The target is tRNA (cytidine(34)-2'-O)-methyltransferase.

Target sequence: MNELRIALYQPDIPGNTGTILRLAACLGLAVDIIEPAGFDLSDRNLKRAGMDYIAAVTLTRHVNWERFETWRAESGRRLVLASTKAAEPYTRFEFRADDILLFGRESAGVPDHVHDRADARILIPMAPGQRSLNIAMASAMIVGEAIRQTGAF

Starting minibinder: SEELRREASEFLDDLYAIMEKRKAKLRKMKKNNDSEKDIKRIERQMKMLDEFFEMMQEILKKRIENS

Co-folded model of the target and the binder:
Amino acid sequence: MNELRIALYQPDIPGNTGTILRLAACLGLAVDIIEPAGFDLSDRNLKRAGMDYIAAVTLTRHVNWERFETWRAESGRRLVLASTKAAEPYTRFEFRADDILLFGRESAGVPDHVHDRADARILIPMAPGQRSLNIAMASAMIVGEAIRQTGAF
Amino acid sequence: SEELRREASEFLDDLYAIMEKRKAKLRKMKKNNDSEKDIKRIERQMKMLDEFFEMMQEILKKRIENS
Repeated sequence: MNELRIALYQPDIPGNTGTILRLAACLGLAVDIIEPAGFDLSDRNLKRAGMDYIAAVTLTRHVNWERFETWRAESGRRLVLASTKAAEPYTRFEFRADDILLFGRESAGVPDHVHDRADARILIPMAPGQRSLNIAMASAMIVGEAIRQTGAF
Repeated sequence: SEELRREASEFLDDLYAIMEKRKAKLRKMKKNNDSEKDIKRIERQMKMLDEFFEMMQEILKKRIENS
């Protein structure tokens, strides 16, 4: 039973979003988009060119953070934020099968109020002097570990 | 399914390219580093990337087999 969800906060790089949507399609995961996106998902060539792939993804668009958070709170699902500011390595975090895994903007992450609202905050340990990984890579690593732990396959 | 197999292959190709770019950067950093502590951290990240890729391949293999 795989109730795990991916949430993207105001995604601004189409290539990264496309890769994450492909991940979700491959794994049968639902995706939440917290608007506004930095590009038009409805008008993109990605949608037309990858229509069959994207159509396999359950995609929900939330008009803003407040509407997403209201929906999330009513669902009772835990919000787990991937953040370079976190202290807990994702490899030590105990995921739940119904977690929402939140990823921020490639260039700017999430605002402080979003960071503070998350129920948990996790990071990928980095080599010294290294900045964050590409968000699509980070998403795959964290989602993969969550699936490994919860046994949903 | 044939669709899932193709999607998984394309996803793994994209992921591999991103991972190898990062590993090349890490190899360069390792060669230029005199700190044993920092070298160990670099090696740990490279190992983490390799282990992650193997895990993702196995997850997707099982998904394809069950589809």

Nothing here has been measured: every structure and every effect on binding is a computational prediction.

## Trial 1

Problem: True or false: L15I with F52Y is predicted to weaken the starting binder.

Solution: True, and greatly. In the binder's first helix, I15 keeps L15's contact with target M137 but loses A140. In its second, F52 lies against target M137, A140 and M141; Y52 keeps only M141 and hydrogen-bonds to Y90. Uncovering this nonpolar patch probably costs more than the bond returns. The starting design remains the template, the best so far and the base for further edits.

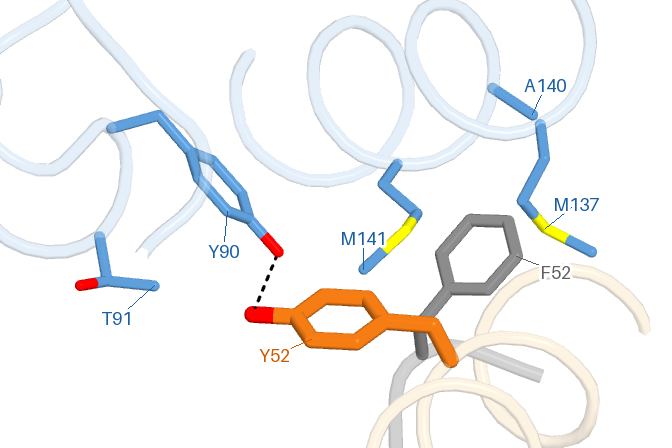
F52Y near target Y90, M137, A140 and M141, with the old side chain gray, the new one orange and target residues blue. Only one of the repeated predictions is pictured each time, with dashes for its possible hydrogen bonds; the text follows the consensus of the predictions, so the two can differ.

## Trial 2

Problem: Identify the predicted impact of R41E and M48E on binding strength.

Solution: Predicted strength increases. In the second helix, E48 retains the contact with target M141 and trades P125 for a hydrogen bond to Y90, whose hydroxyl suits a carboxylate. E41 loses arginine's bond to the target's M126 backbone but rests against A127 and P128, while binder R44 gains a bond to the P125 backbone. Either edit could be responsible, and both enter the template.

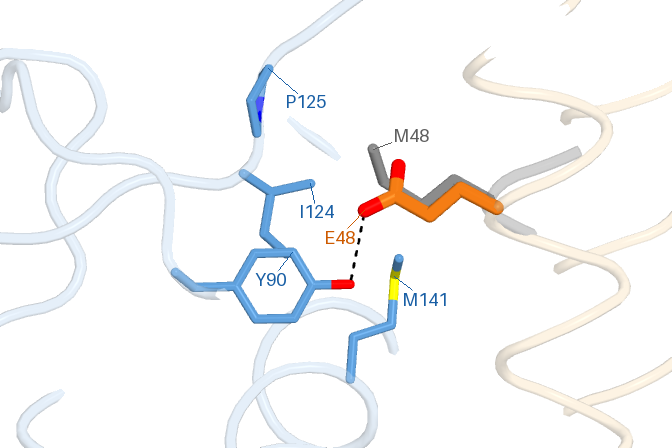
M48E beside target Y90, P125 and M141.

## Trial 3

Problem: How is predicted binding affected by E10L and F52E?

Solution: Very negatively. The binder shifts position, and E52 has no lasting contact where phenylalanine covered target M137, A140 and M141. A charge is probably unwelcome on that oily surface. Position 10 moves from grazing target R22 to touching target R48. The template stands.

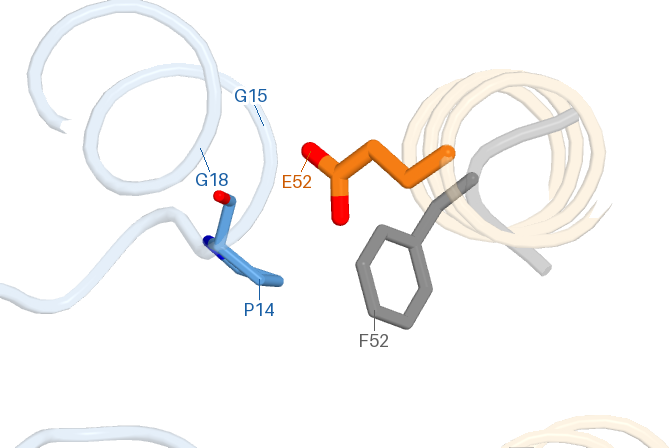
F52E, with the old binder laid onto the new pose, near target P14, G15 and G18.

## Trial 4

Problem: Predicted gain, loss or no change from L60F and R63H?

Solution: A large predicted loss. Near the end of the second helix, H63 preserves arginine's bond to the target's C26 backbone and its contact with L27. F60 reaches beyond target L27 to L23 and C26. Meanwhile, binder L4 and M19 lose their contacts, so the bulkier ring may displace the first helix. Neither edit is kept.

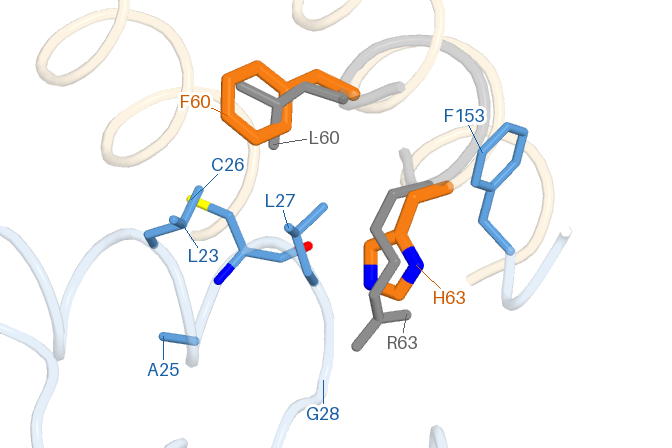
L60F and R63H around target L23, C26 and L27.

## Trial 5

Problem: True or false: A8Y with K62V weakens predicted binding.

Solution: True, by a wide margin. Position 8 still only brushes target C26, and position 62 still meets target F153. Elsewhere, binder R22 loses its bonds to the target backbone at R131 and S132. The edited residues' own contacts do not explain the drop. The template is unchanged.

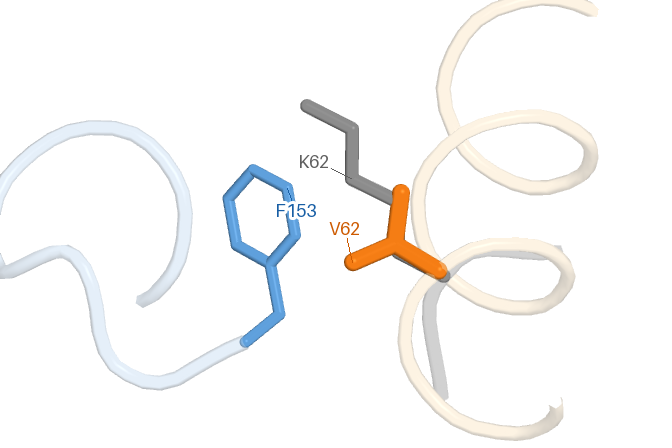
K62V next to target F153.

## Trial 6

Problem: Identify the impact of F52V and M56V on modelled binding strength.

Solution: Modelled strength falls sharply, and the binder repositions. V52 retains target A140 but loses M137 and M141, while V56 exchanges L23 and A140 for C26. Valine is short and favors helices poorly, so being hydrophobic is probably not enough to fill this space. Both edits are dropped.

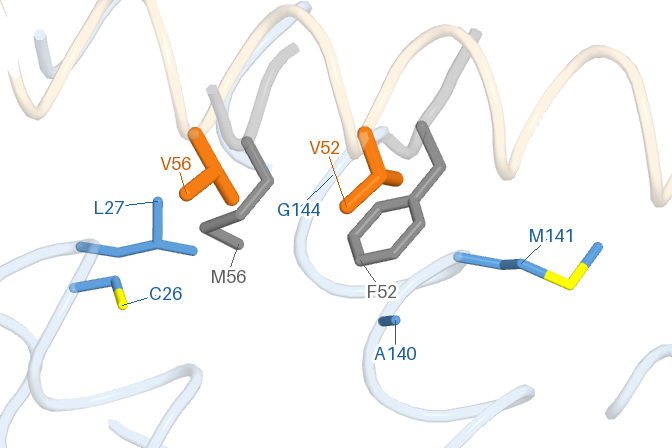
F52V and M56V, with the old binder laid onto the new pose, near target C26, A140 and M141.

## Trial 7

Problem: How is predicted binding affected by F11Y and L26Y?

Solution: Positively. Both sit in the first helix. Y11 keeps phenylalanine's contacts with target T19, R22 and L23. Y26 adds target A127 to leucine's contact with Q130, and binder K25 gains a hydrogen bond to Q130. A broad ring with a polar tip plausibly suits this partly polar loop, though neither edit is tested alone. Both join the template.

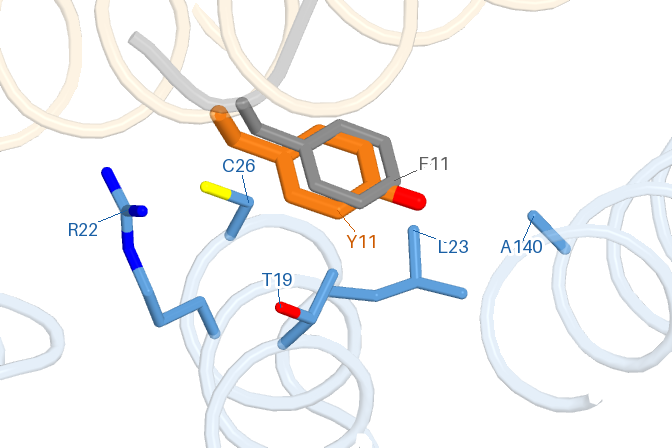
F11Y against target T19, R22 and L23.

## Trial 8

Problem: Gain, loss or no change in computed binding from E7I and R22N?

Solution: A computed loss. I7 settles against target C26 and Y53, where glutamate made only glancing contacts. However, binder R22 hydrogen-bonded to target Q130 and the S132 backbone and leaned on L133, whereas N22 meets only M137. Asparagine seems too short to bridge to that loop. The template stays.

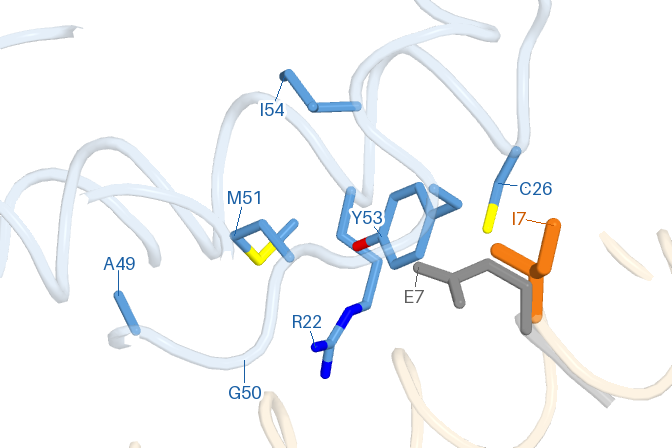
E7I near target R22, C26 and Y53.

## Trial 9

Problem: True or false: Y11R with Y26R is expected to weaken binding.

Solution: True, severely, and the binder can no longer be placed reliably. The edits remove the rings lying against target T19, R22 and L23 and against A127 and Q130. Repulsion between binder R11 and target R22 is plausible, but the new contacts are unknown. Both tyrosines stay.

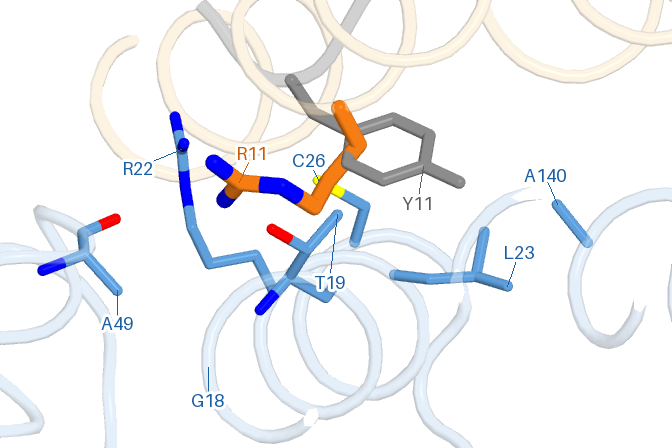
Y11R, with the variant laid onto the earlier pose, near target T19, R22 and L23.

## Trial 10

Problem: Identify the predicted impact of D14E and R63M on affinity.

Solution: Predicted affinity decreases. E14 maintains aspartate's salt bridge with target R22 and adds a hydrogen bond to T19. M63 still touches target L27 and F153, but its side chain cannot donate arginine's hydrogen bond to the C26 backbone, which may be the greater cost. Neither edit carries forward.

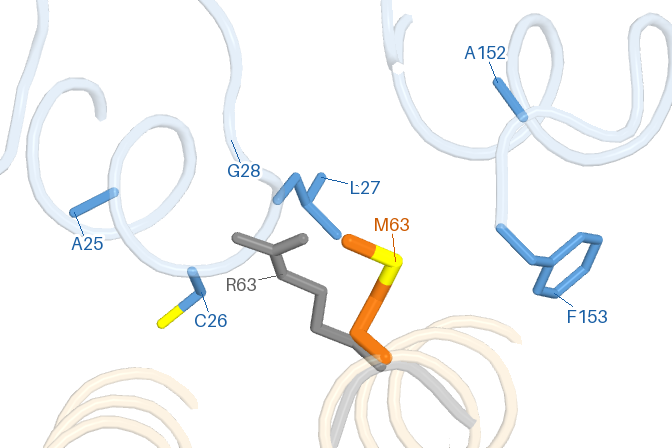
R63M beside target C26, L27 and F153.

## Trial 11

Problem: How is modelled binding affected by Y26F and L60I?

Solution: Very negatively. Lacking the hydroxyl, F26 holds target A127 but loses Q130. I60, branched closer to the backbone than leucine, holds target C26 but loses L27. Binder L4 and L15 lose contacts too, suggesting that small chemical changes can disturb the wider fit. The template stands.

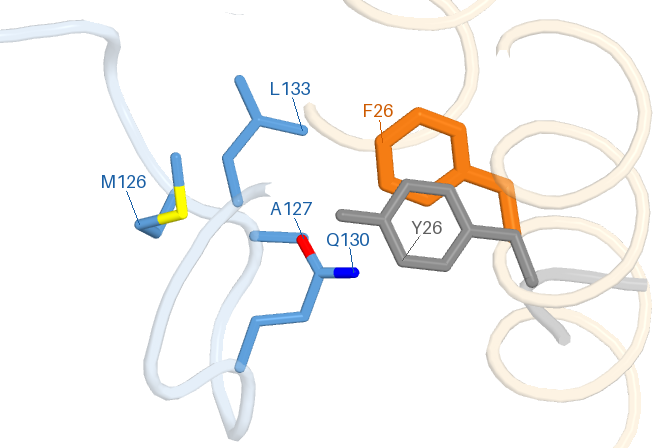
Y26F near target A127 and Q130.

## Trial 12

Problem: Predicted gain, loss or no change from E3D and L60R?

Solution: A large predicted loss, with no trustworthy placement of the binder. E3 only skimmed target Y53, whereas L60 nestled against C26 and L27. Putting a charge on that nonpolar spot is the likelier cause. Both edits are discarded.

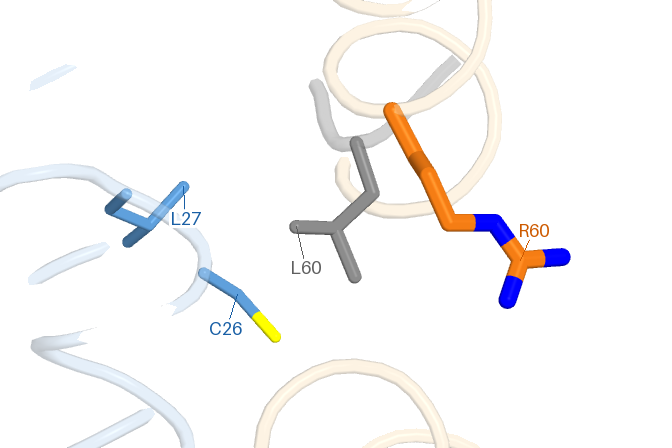
L60R, with the variant laid onto the earlier pose, near target C26 and L27.

## Trial 13

Problem: True or false: E41D with Q45N lowers predicted affinity.

Solution: True, it is lower. Each side chain shortens by one carbon. Q45 hydrogen-bonded to the target backbone at P125 and A127, but N45 scarcely reaches that loop, and D41 loosens the contact with target P128. Length appears to matter even when the functional group is preserved. The template is retained.

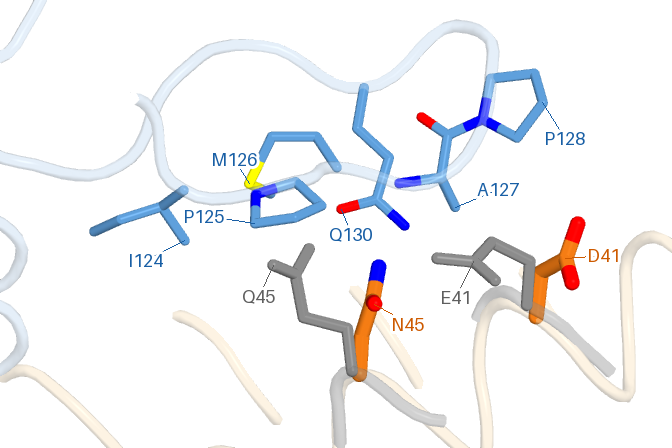
E41D and Q45N along the target loop from P125 to P128.

## Trial 14

Problem: Identify the expected impact of K25M and F52Y on binding strength.

Solution: Expected strength decreases. M25 gives up lysine's hydrogen bond to target Q130 and only grazes R131. Y52 bonds to target E145 and touches Y90 and M141 but, as in trial 1, leaves M137 and A140. The hydroxyl may draw the ring away from its nonpolar seat. Neither edit is adopted.

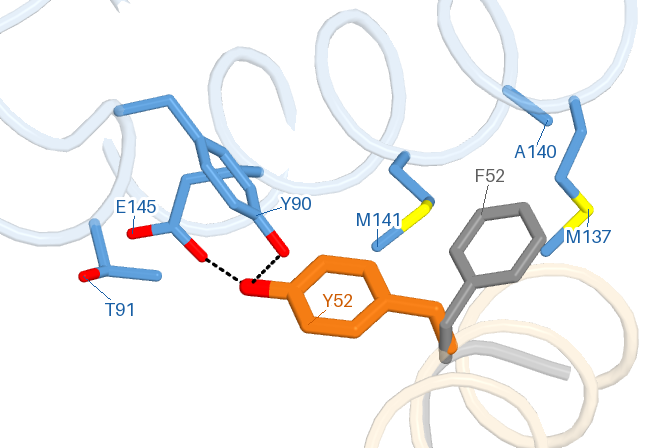
F52Y among target Y90, M137, A140, M141 and E145.

## Trial 15

Problem: How is computed binding affected by Y26M and R63L?

Solution: Very negatively. M26 loses target A127 and hardly meets Q130, and binder K25's bond to Q130 disappears. L63, like M63 earlier, touches target L27 and F153 without bonding to C26. Nonpolar contact alone seems insufficient at these sites. The template stays.

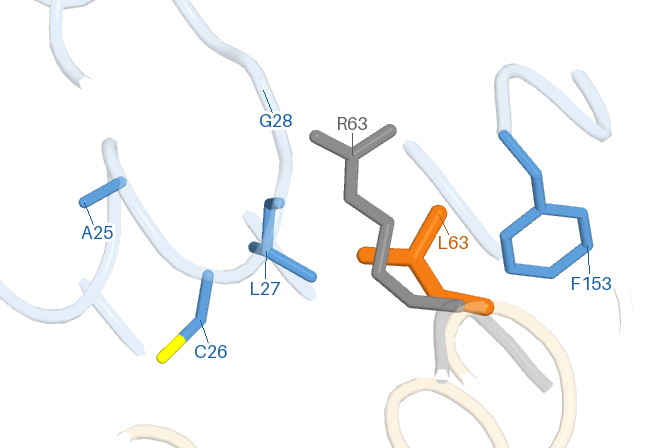
R63L beside target C26, L27 and F153.

## Trial 16

Problem: Predicted gain, loss or no change from Y26V and E48Q?

Solution: A large predicted loss. Q48 keeps glutamate's hydrogen bond to target Y90 and its contact with M141. The smaller V26 loses target A127 and nearly all contact with Q130, while binder R22 and K25 each lose a bond to that loop. This points toward position 26, although removing the charge at 48 may contribute. Neither edit is kept.

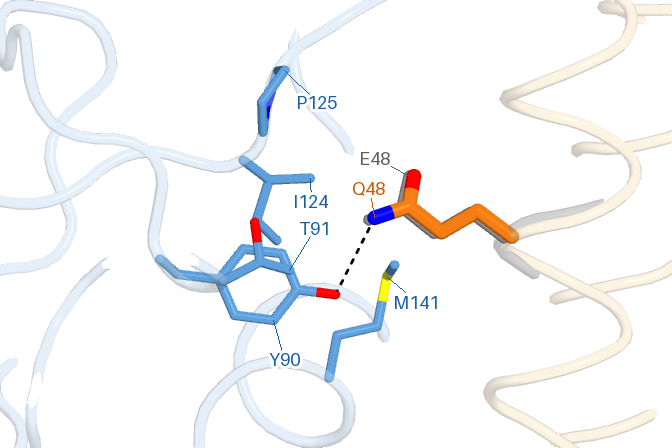
E48Q near target Y90 and M141.

## What the target wants

The best design is the template from trial 7, carrying F11Y, L26Y, R41E and M48E. Its interface is modelled with confidence, and it is predicted to bind far better than the start.

Final sequence: SEELRREASEYLDDLYAIMEKRKAKYRKMKKNNDSEKDIKEIERQMKELDEFFEMMQEILKKRIENS

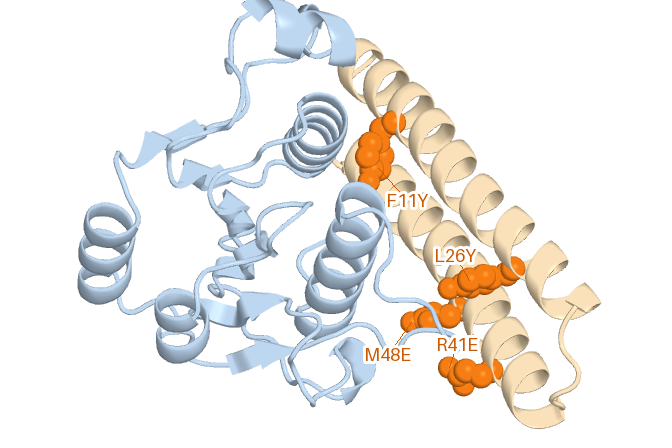
The final complex, with the target pale blue, the binder pale orange and the changed side chains as orange spheres.

Because the edits come in pairs, preferences at single positions are inferences. The predictions favor a nonpolar center, with binder L15, F52 and M56 covering target L23, M137, A140 and M141, and L60 against C26 and L27. An aromatic ring at binder position 11 suits target T19, R22 and L23, with acidic D14 nearby to pair with that arginine.

Along the target loop from P125 to L133, they favor tyrosine at binder position 26 and long polar side chains: R22, K25, E41, R44 and Q45. Binder E48 supplies a hydrogen bond to target Y90, and R63 supplies one to the C26 backbone.

The predictions argue against charge or altered shape at binder positions 52 and 60, valine at 56, replacing Y26, shortening the residues that reach the loop, and purely nonpolar side chains at 25 or 63.